Mutating a minibinder against an RNase H type-1 domain protein

The target was an RNase H type-1 domain-containing protein from Microthlaspi erraticum.

Target sequence: MGNRPGKTCNAMSTTDNLRESPRTGDICQVDGAWKETESRAGLGWFYLNMNTQEKLMGTRNLRRGISPLQTELEALIWAMHCMLRHNKLLTRFETDCSDVVKMVSTPEEWPAFAILLDEVDRCKRRFTSFSIAHIPRTKNTKADKLARSARALPTDVYYVNSVSPTWIPELV

Starting binder sequence: EEEEEESEEEEEDIEKLKILLRMLLYTESEEKKEKIYEKIHKVIAKHNPNKEFLIQRDGNIVTLKRFINGKQKEIIVEEEEQ

Modelled complex:
């Protein structure tokens, strides 16, 4: 099988789908919440299936890592784990941190994050179609609220649900 | 009766969840906690296709809330002696 696929219109899943609209599948927005003066960081993600309007969201805290950038990457990793656990294999990820997108694209340029980026690589291979894109912070407010709320809690939390946590009024 | 069999299987899974929650109380490594969370997800998925839950730890008490058919079911586990 040394032949490359030709430019034919005979396959439903090959070359014809390369031009399809980004409106297919589902999205998961992610955000990390890091503050130098706090012992915990917060992670948040918000999933929406654009076709069915199915929603899912996660919020948790954990020991604060060394930097905000590490926390953003931890949020992506946790979101990826959750999407895999919920069988959302076509999820398109969005982040308001452009460095996360760069790190996923060229992980060898970020040796300080090698362990975390190895986990991203391992997870992304389990998705049928993986992508991550930058979005403006103003369009990432739900994930931001989820992450900040968990960072602010006095207790350890791990929340996955289709409805808003009770401690976040006005989220959905 | 089939209700009795469902109750017995649920009781076994509740015991599995209690063990996992107790492991969270004694685990400090974030990496090891992730493996425990993965196992909790698997047990919950057997009985709740929505896979919706909250785990909260306050000191030496861990609470798991599961959201099943519009109802909330709770498991509470406490750290035992030293």
């Amino acid at each position: 099988m040394g032949n490359r696929p030709g430019k034919t219109c005979n396959a439903m899943s090959t070359t014809d789908n390369l031009r399809e609209s980004p409106r297919t599948g589902d999205i998961c927005q992610v955000d990390g919440a890091w503050k130098e003066t706090e012992s915990r960081a917060g992670l948040g993600w918000f999933y929406l299936n654009m076709n069915t309007q199915e929603k899912l969201m996660g919020t948790r805290n954990l020991r604060r890592g060394i930097s905000p950038l590490q926390t953003e990457l931890e949020a992506l990793i946790w979101a990826m784990h959750c999407m895999l656990r919920h069988n959302k294999l076509l999820t398109r990820f969005e982040t308001d941190c452009s460095d996360v997108v760069k790190m996923v694209s060229t992980p060898e340029e970020w040796p300080a994050f090698a362990i975390l980026l190895d986990e991203v690589d391992r997870c992304k291979r389990r998705f049928t179609s993986f992508s991550i894109a930058h979005i403006p912070r103003t369009k990432n407010t739900k994930a931001d609220k989820l992450a900040r709320s968990a960072r602010a809690l006095p207790t350890d939390v791990y929340y996955v649900n289709s409805v808003s946590p009770t401690w976040i009024p006005e989220l959905v | 009766e089939e209700e009795e069999e469902e109750s017995e299987e649920e009781e076994e899974d509740i015991e599995k969840l209690k063990i996992l929650l107790r492991m969270l109380l004694y685990t400090e490594s974030e990496e090891k906690k992730e493996k425990i969370y993965e196992k909790i997800h698997k047990v919950i998925a057997k009985h709740n296709p929505n896979k919706e839950f909250l785990i909260q730890r306050d000191g030496n008490i861990v609470t798991l809330k599961r959201f099943i058919n519009g109802k909330q079911k709770e498991i509470i586990v406490e750290e035992e002696e030293q």

All structures and binding outcomes described here came from computation, and none was measured.

The first mutant, A45L, was expected to bind about as well as the parent sequence. Alanine 45, in the binder's second helix, had no consistent contact with the target, whereas leucine reached the target's helical residues R85 and H86. Extra nonpolar contact with these polar side chains apparently added little, and the mutation was not kept.

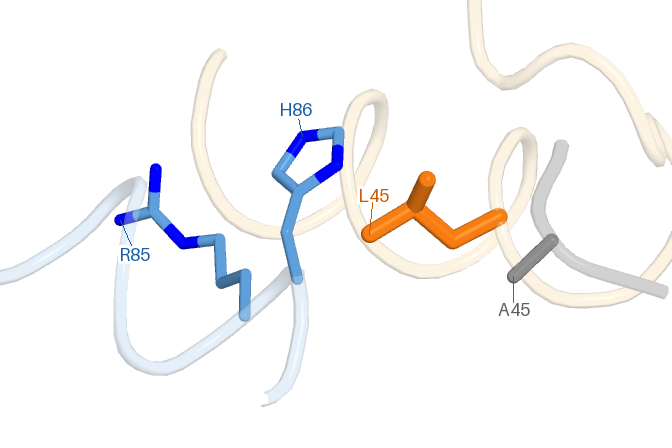
A45L beside target R85 and H86, with the old side chain in gray, the new one in orange and target residues in blue. In every panel, a dashed line is a polar contact in that particular model; a bond that most other predictions lack is treated as absent in the text.

H41Q/D58L was expected to be a much weaker binder. In the second helix, glutamine retained the hydrogen bonds that H41 had made to target R85 and Y158. In the first strand, leucine lay against target T155 as D58 had. These similar contacts did not explain the loss, and neither mutation could be singled out.

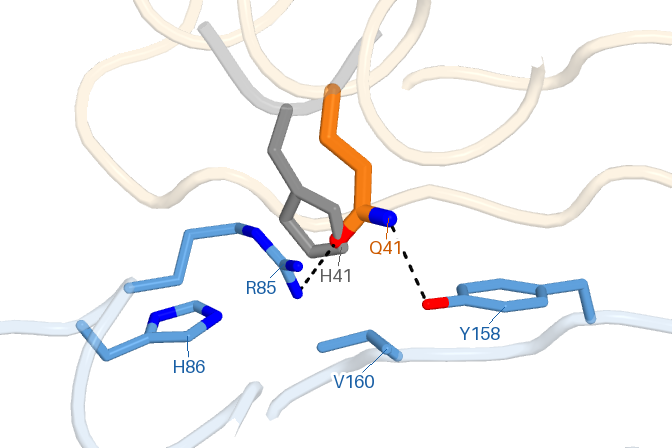
H41Q with target R85, H86, Y158 and V160.

Y37V also gave a much weaker predicted binder. Y37, in the second helix, rested against target Y158. Valine still touched that ring, but the binder's H41 lost its hydrogen bonds to target R85 and Y158, and its L54 lost contact with target W167. A small, branched side chain probably could not support the surrounding interface as tyrosine did.

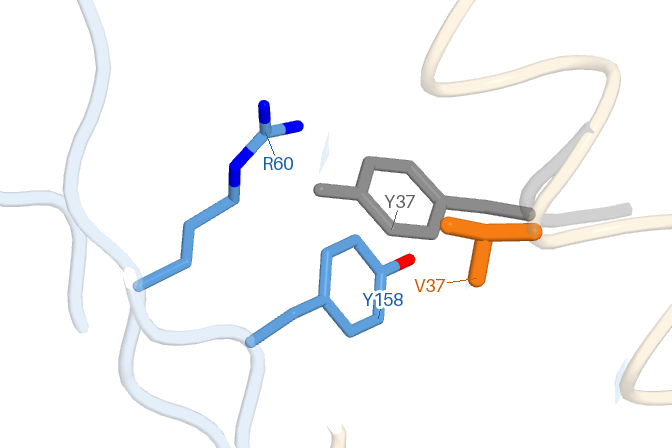
Y37V with target R60 and Y158.

With F67L, the expectation was again a much weaker binder. F67, in the binder's second strand, only grazed target N161, and leucine made no lasting contact. So slight a change hardly accounted for the result, although the ring may have helped hold the binder's own strands in place.

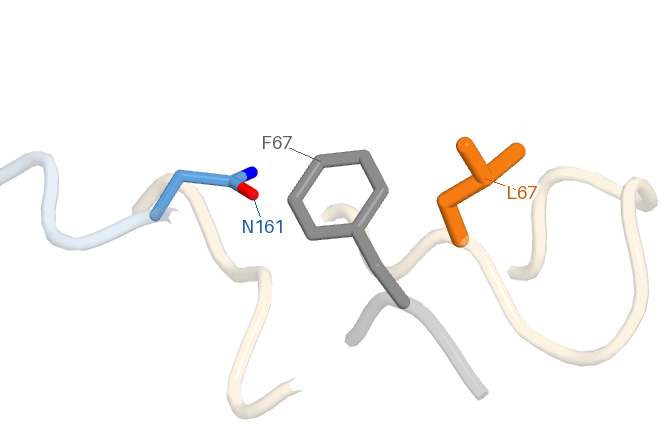
F67L near target N161.

Y37W/L54V was expected to bind far more weakly than the parent sequence. Tryptophan stayed against target Y158, but the binder's E30 lost its hydrogen bond to the backbone of target R63. In the first strand, L54 had touched target Y159 and W167, and the shorter valine reached only Y159. Either mutation could have contributed.

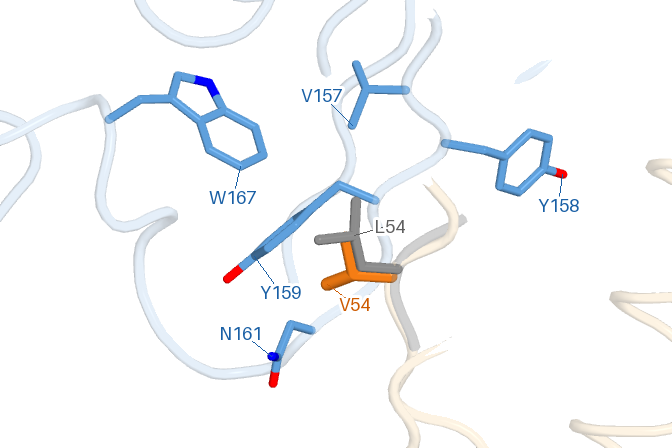
L54V with target V157, Y158, Y159, N161 and W167.

Y37W alone was expected to be a weaker binder, though by less than the double mutant. Contact with target Y158 persisted, and the hydrogen bond from binder E30 to target R63 again disappeared. The larger ring may have displaced the start of the helix. The milder loss suggested that shortening L54 had carried a cost of its own.

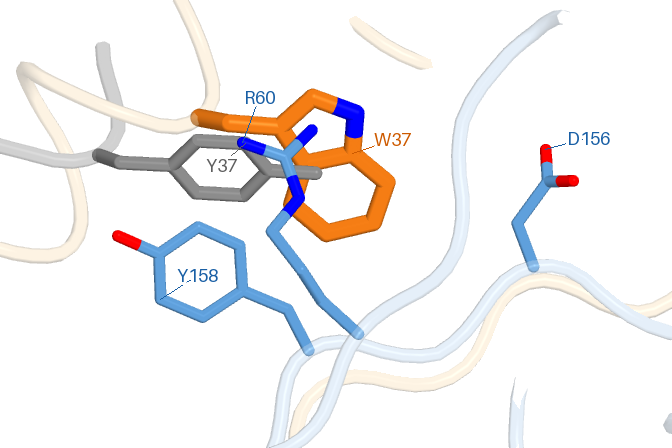
Y37W with target R60, D156 and Y158.

A much weaker binder was predicted for F53M. F53, in the first strand, leaned on target Y158 and formed a backbone hydrogen bond with target V160. Methionine preserved both, so the contacts alone did not explain the drop. A flexible chain may have been a poorer partner for the tyrosine than a flat, rigid ring.

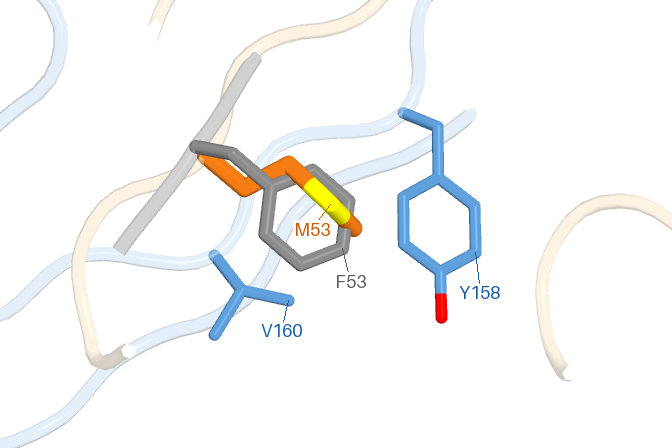
F53M with target Y158 and V160.

K51E/F53H was likewise expected to be a far weaker binder. K51, in the loop before the first strand, had rested on target H86, which glutamate only brushed. Histidine 53 held the backbone bond to target V160 but lost contact with Y158, and binder H41 lost its hydrogen bonds to target R85 and Y158. The more polar ring was a plausible cause, but the two mutations were not separated.

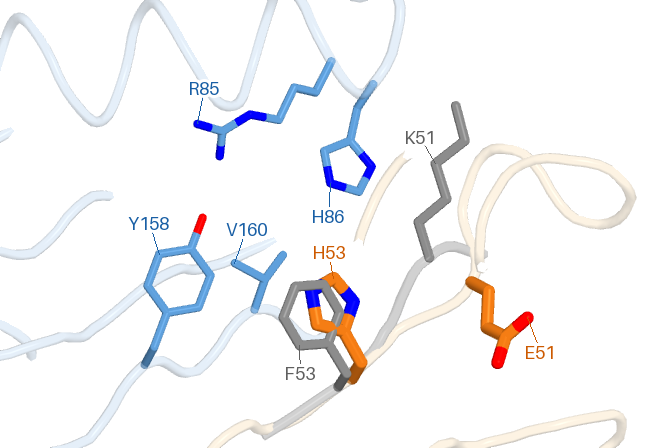
K51E/F53H with target R85, H86, Y158 and V160.

For Y37R, predicted binding was much weaker. The mutant could not be placed reliably on the target, so no new contacts could be assigned. Arginine removed the ring that had met target Y158 and may have brought a positive charge too near target R60.

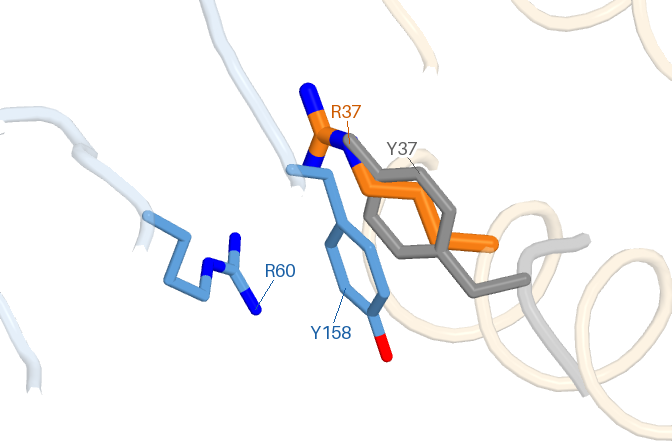
Y37R with target R60 and Y158.

K51G/R57K left expected binding essentially unchanged. Glycine reduced the loop's contact with target H86 to a light touch and also grazed V160. In the first strand, lysine made the same backbone hydrogen bond to target D156 as R57, as would be expected for a bond that does not use the side chain. The starting design remained the parent sequence.

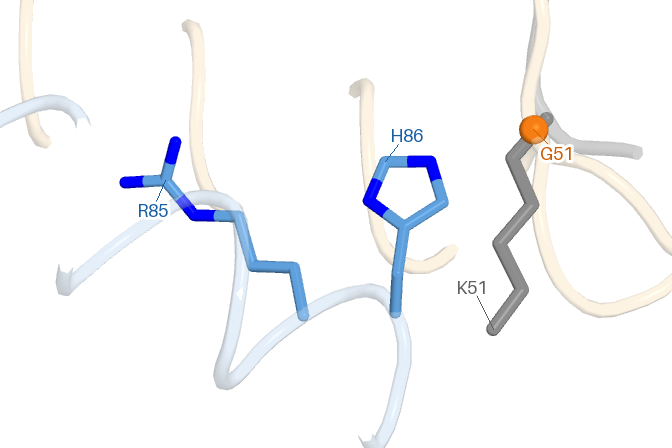
K51G with target R85 and H86.

I40V was expected to be a stronger binder. Neither isoleucine nor valine at this second-helix position made regular contact with the target. Nearby, however, binder K33 gained a salt bridge to target D156, and binder Y37 came against target R60. Removing a methyl group may have let the helix settle differently, but the same contacts had appeared with A45L without benefit, so the cause was uncertain. I40V became the parent sequence.

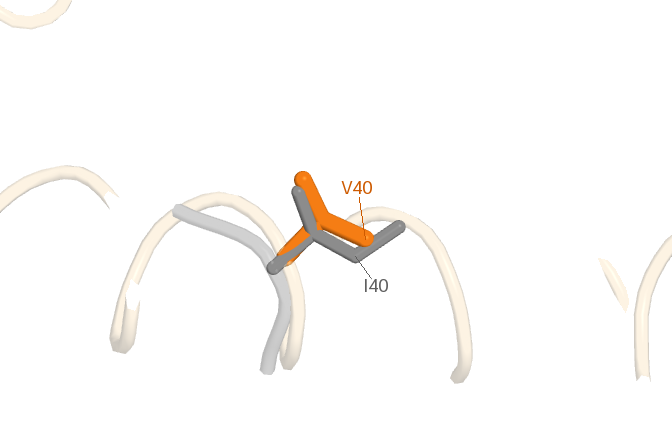
I40V, with no target residue close enough to be drawn.

On this new parent sequence, E6M/K42D was expected to be a much weaker binder. Position 6, in the first helix, stayed clear of the target before and after. K42, in the second helix, had no stable target contact, whereas aspartate formed a salt bridge with target R85. Meanwhile, binder H41 traded its hydrogen bond to target R85 for one to H86.

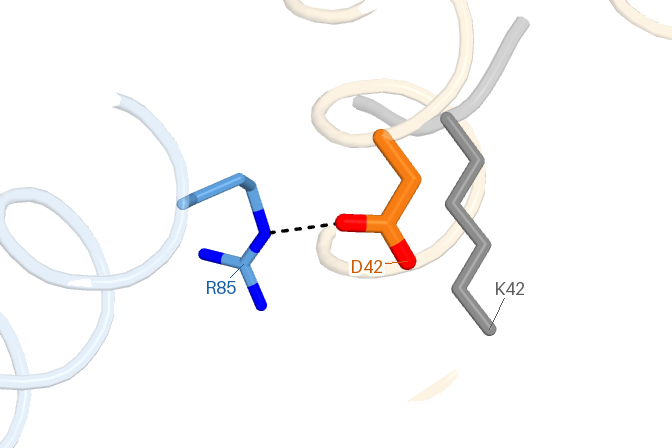
K42D with target R85.

K42D by itself also produced a much weaker predicted binder, so E6M was not needed for the loss. The salt bridge to target R85 formed again, and binder H41 again bonded to target H86, this time no longer resting against Y158. The new charge pair may have disturbed the arrangement around H41, and aspartate is also less favorable than lysine within a helix.

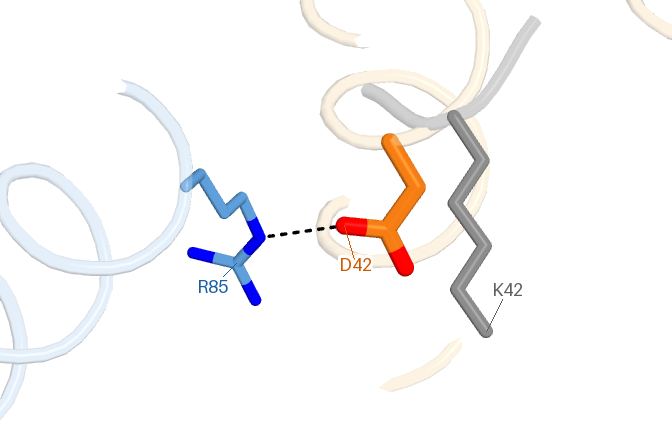
K42D alone, with target R85.

K51G was expected to be neither a stronger nor a weaker binder. As before, glycine only skimmed target H86 and V160. The backbone of binder N50 gained a hydrogen bond to target H86, while binder E52 lost one to the backbone of target S162. The lysine side chain seemed dispensable, but removing it brought no gain, and it stayed.

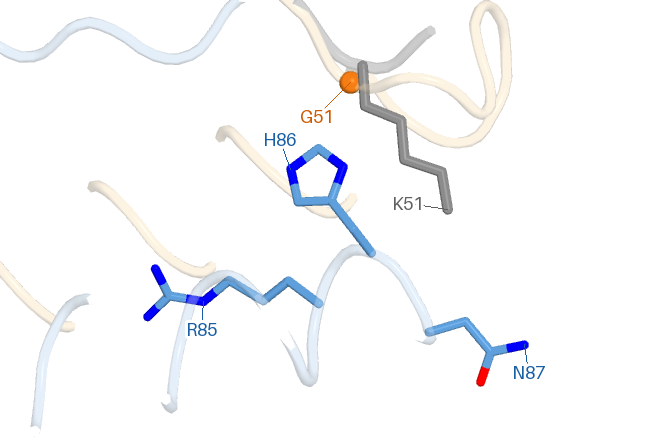
K51G with target R85, H86 and N87.

F53R was expected to be a far weaker binder than the parent sequence. The backbone bond to target V160 survived, but side-chain contact with Y158 did not, and binder H41 also came away from that tyrosine. Together with the methionine and histidine mutants, this suggested that position 53 needed a rigid, nonpolar ring and that strand pairing alone was insufficient.

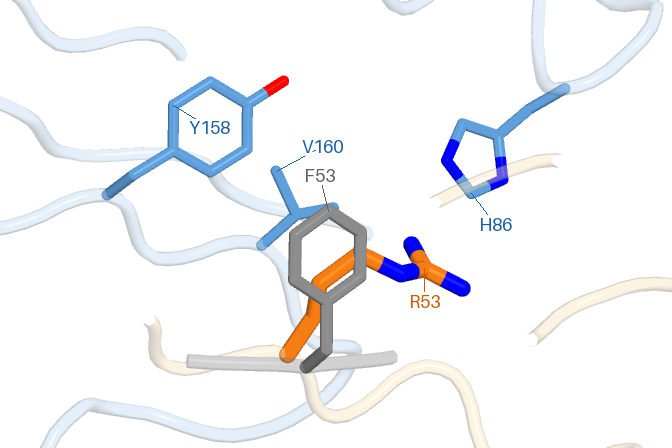
F53R with target H86, Y158 and V160.

Y37W, now on the I40V background, was expected to be a much weaker binder. Tyrosine had touched both target R60 and Y158, and tryptophan touched only Y158. Binder E30 lost its contacts with target L62 and R63, and binder K33 lost its salt bridge to target D156. With valine, arginine and tryptophan all unfavorable, tyrosine's particular size and shape seemed to matter here.

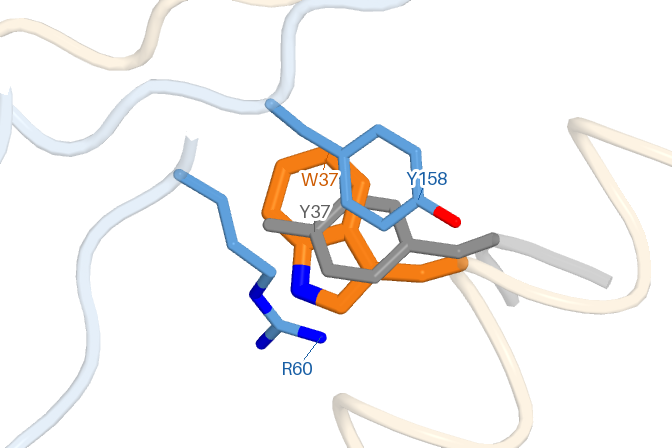
Y37W on the I40V background, with target R60 and Y158.

E52F/L54F was expected to be a stronger binder. In the loop, E52 had touched target N161 and hydrogen-bonded to S162. Phenylalanine gave up that bonding but spread across target L56, H86, V160, N161 and S162. In the first strand, F54 kept leucine's contacts with target Y159 and W167 and added V157. Both rings probably buried more nonpolar surface, though neither was tested alone. The pair joined I40V in the parent sequence.

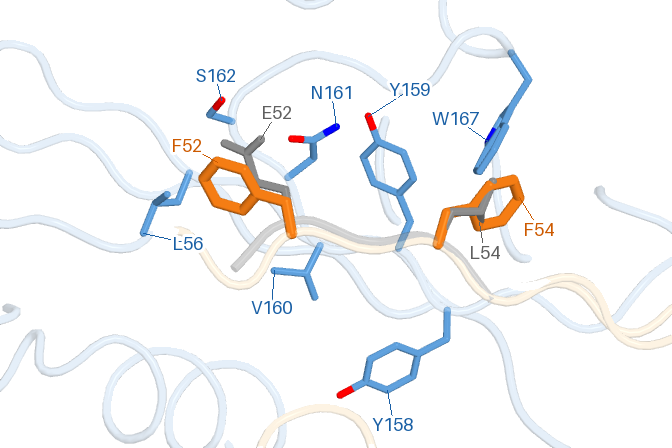
E52F/L54F with target L56, Y158, Y159, V160, N161, S162 and W167.

R57Y/D58E gave a mutant expected to bind much more weakly. In the first strand, tyrosine kept the backbone bond to target D156 and also lay against that residue, while glutamate made only slight contact with target T155, where D58 had rested. Binder Q56 lost contact with target V157, and binder K51 lost a hydrogen bond to the backbone of target R85. Removing a positive charge beside the acidic D156 may have hurt, but the two mutations shared one outcome and neither was kept.

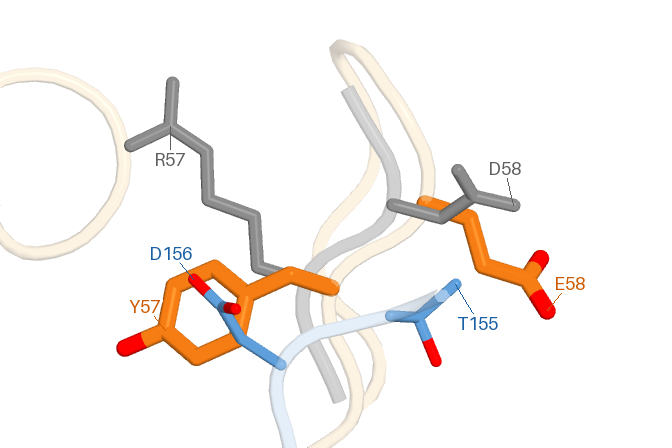
R57Y/D58E with target T155 and D156.

The best design overall was I40V/E52F/L54F, which was expected to be a stronger binder than the starting design and had a confidently modelled interface.

Final binder sequence: EEEEEESEEEEEDIEKLKILLRMLLYTESEEKKEKIYEKVHKVIAKHNPNKFFFIQRDGNIVTLKRFINGKQKEIIVEEEEQ

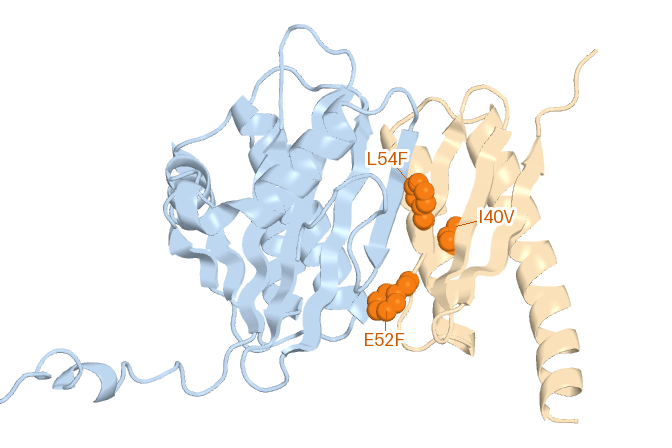
The final complex, with the target in pale blue, the binder in pale orange and the side chains that differ from the start as orange spheres.

For this target, the predictions favored a binder strand paired with the target's strand, through backbone hydrogen bonds from binder positions 53, 55 and 57 to target V160, Y158 and D156. Around target Y158 they favored tyrosine at binder position 37 and phenylalanine at 53, with H41 linking Y158 to target R85. Large nonpolar rings at binder positions 52 and 54 were favored as a pair, one reaching target L56 and V160 and the other V157, Y159 and W167. Phenylalanine was also preferred at binder position 67, which met target Y159 and N161 in the final model, and valine was preferred over isoleucine at 40, away from direct contact. Salt bridges from binder K33 to target D156 and from binder E34 to target R60 completed the modelled interface, although those positions were never mutated.

The predictions disfavored smaller, larger or charged replacements for the binder's Y37, flexible or polar replacements for F53, and aspartate at 42 despite its salt bridge. Shortening L54 and the pairs H41Q/D58L and R57Y/D58E were also disfavored, with the evidence coming only from double mutants. Adding leucine at binder position 45 or removing the side chain at 51 made little predicted difference, so more contact with target R85 and H86 appeared to matter less than preserving the aromatic fit along the target's strand.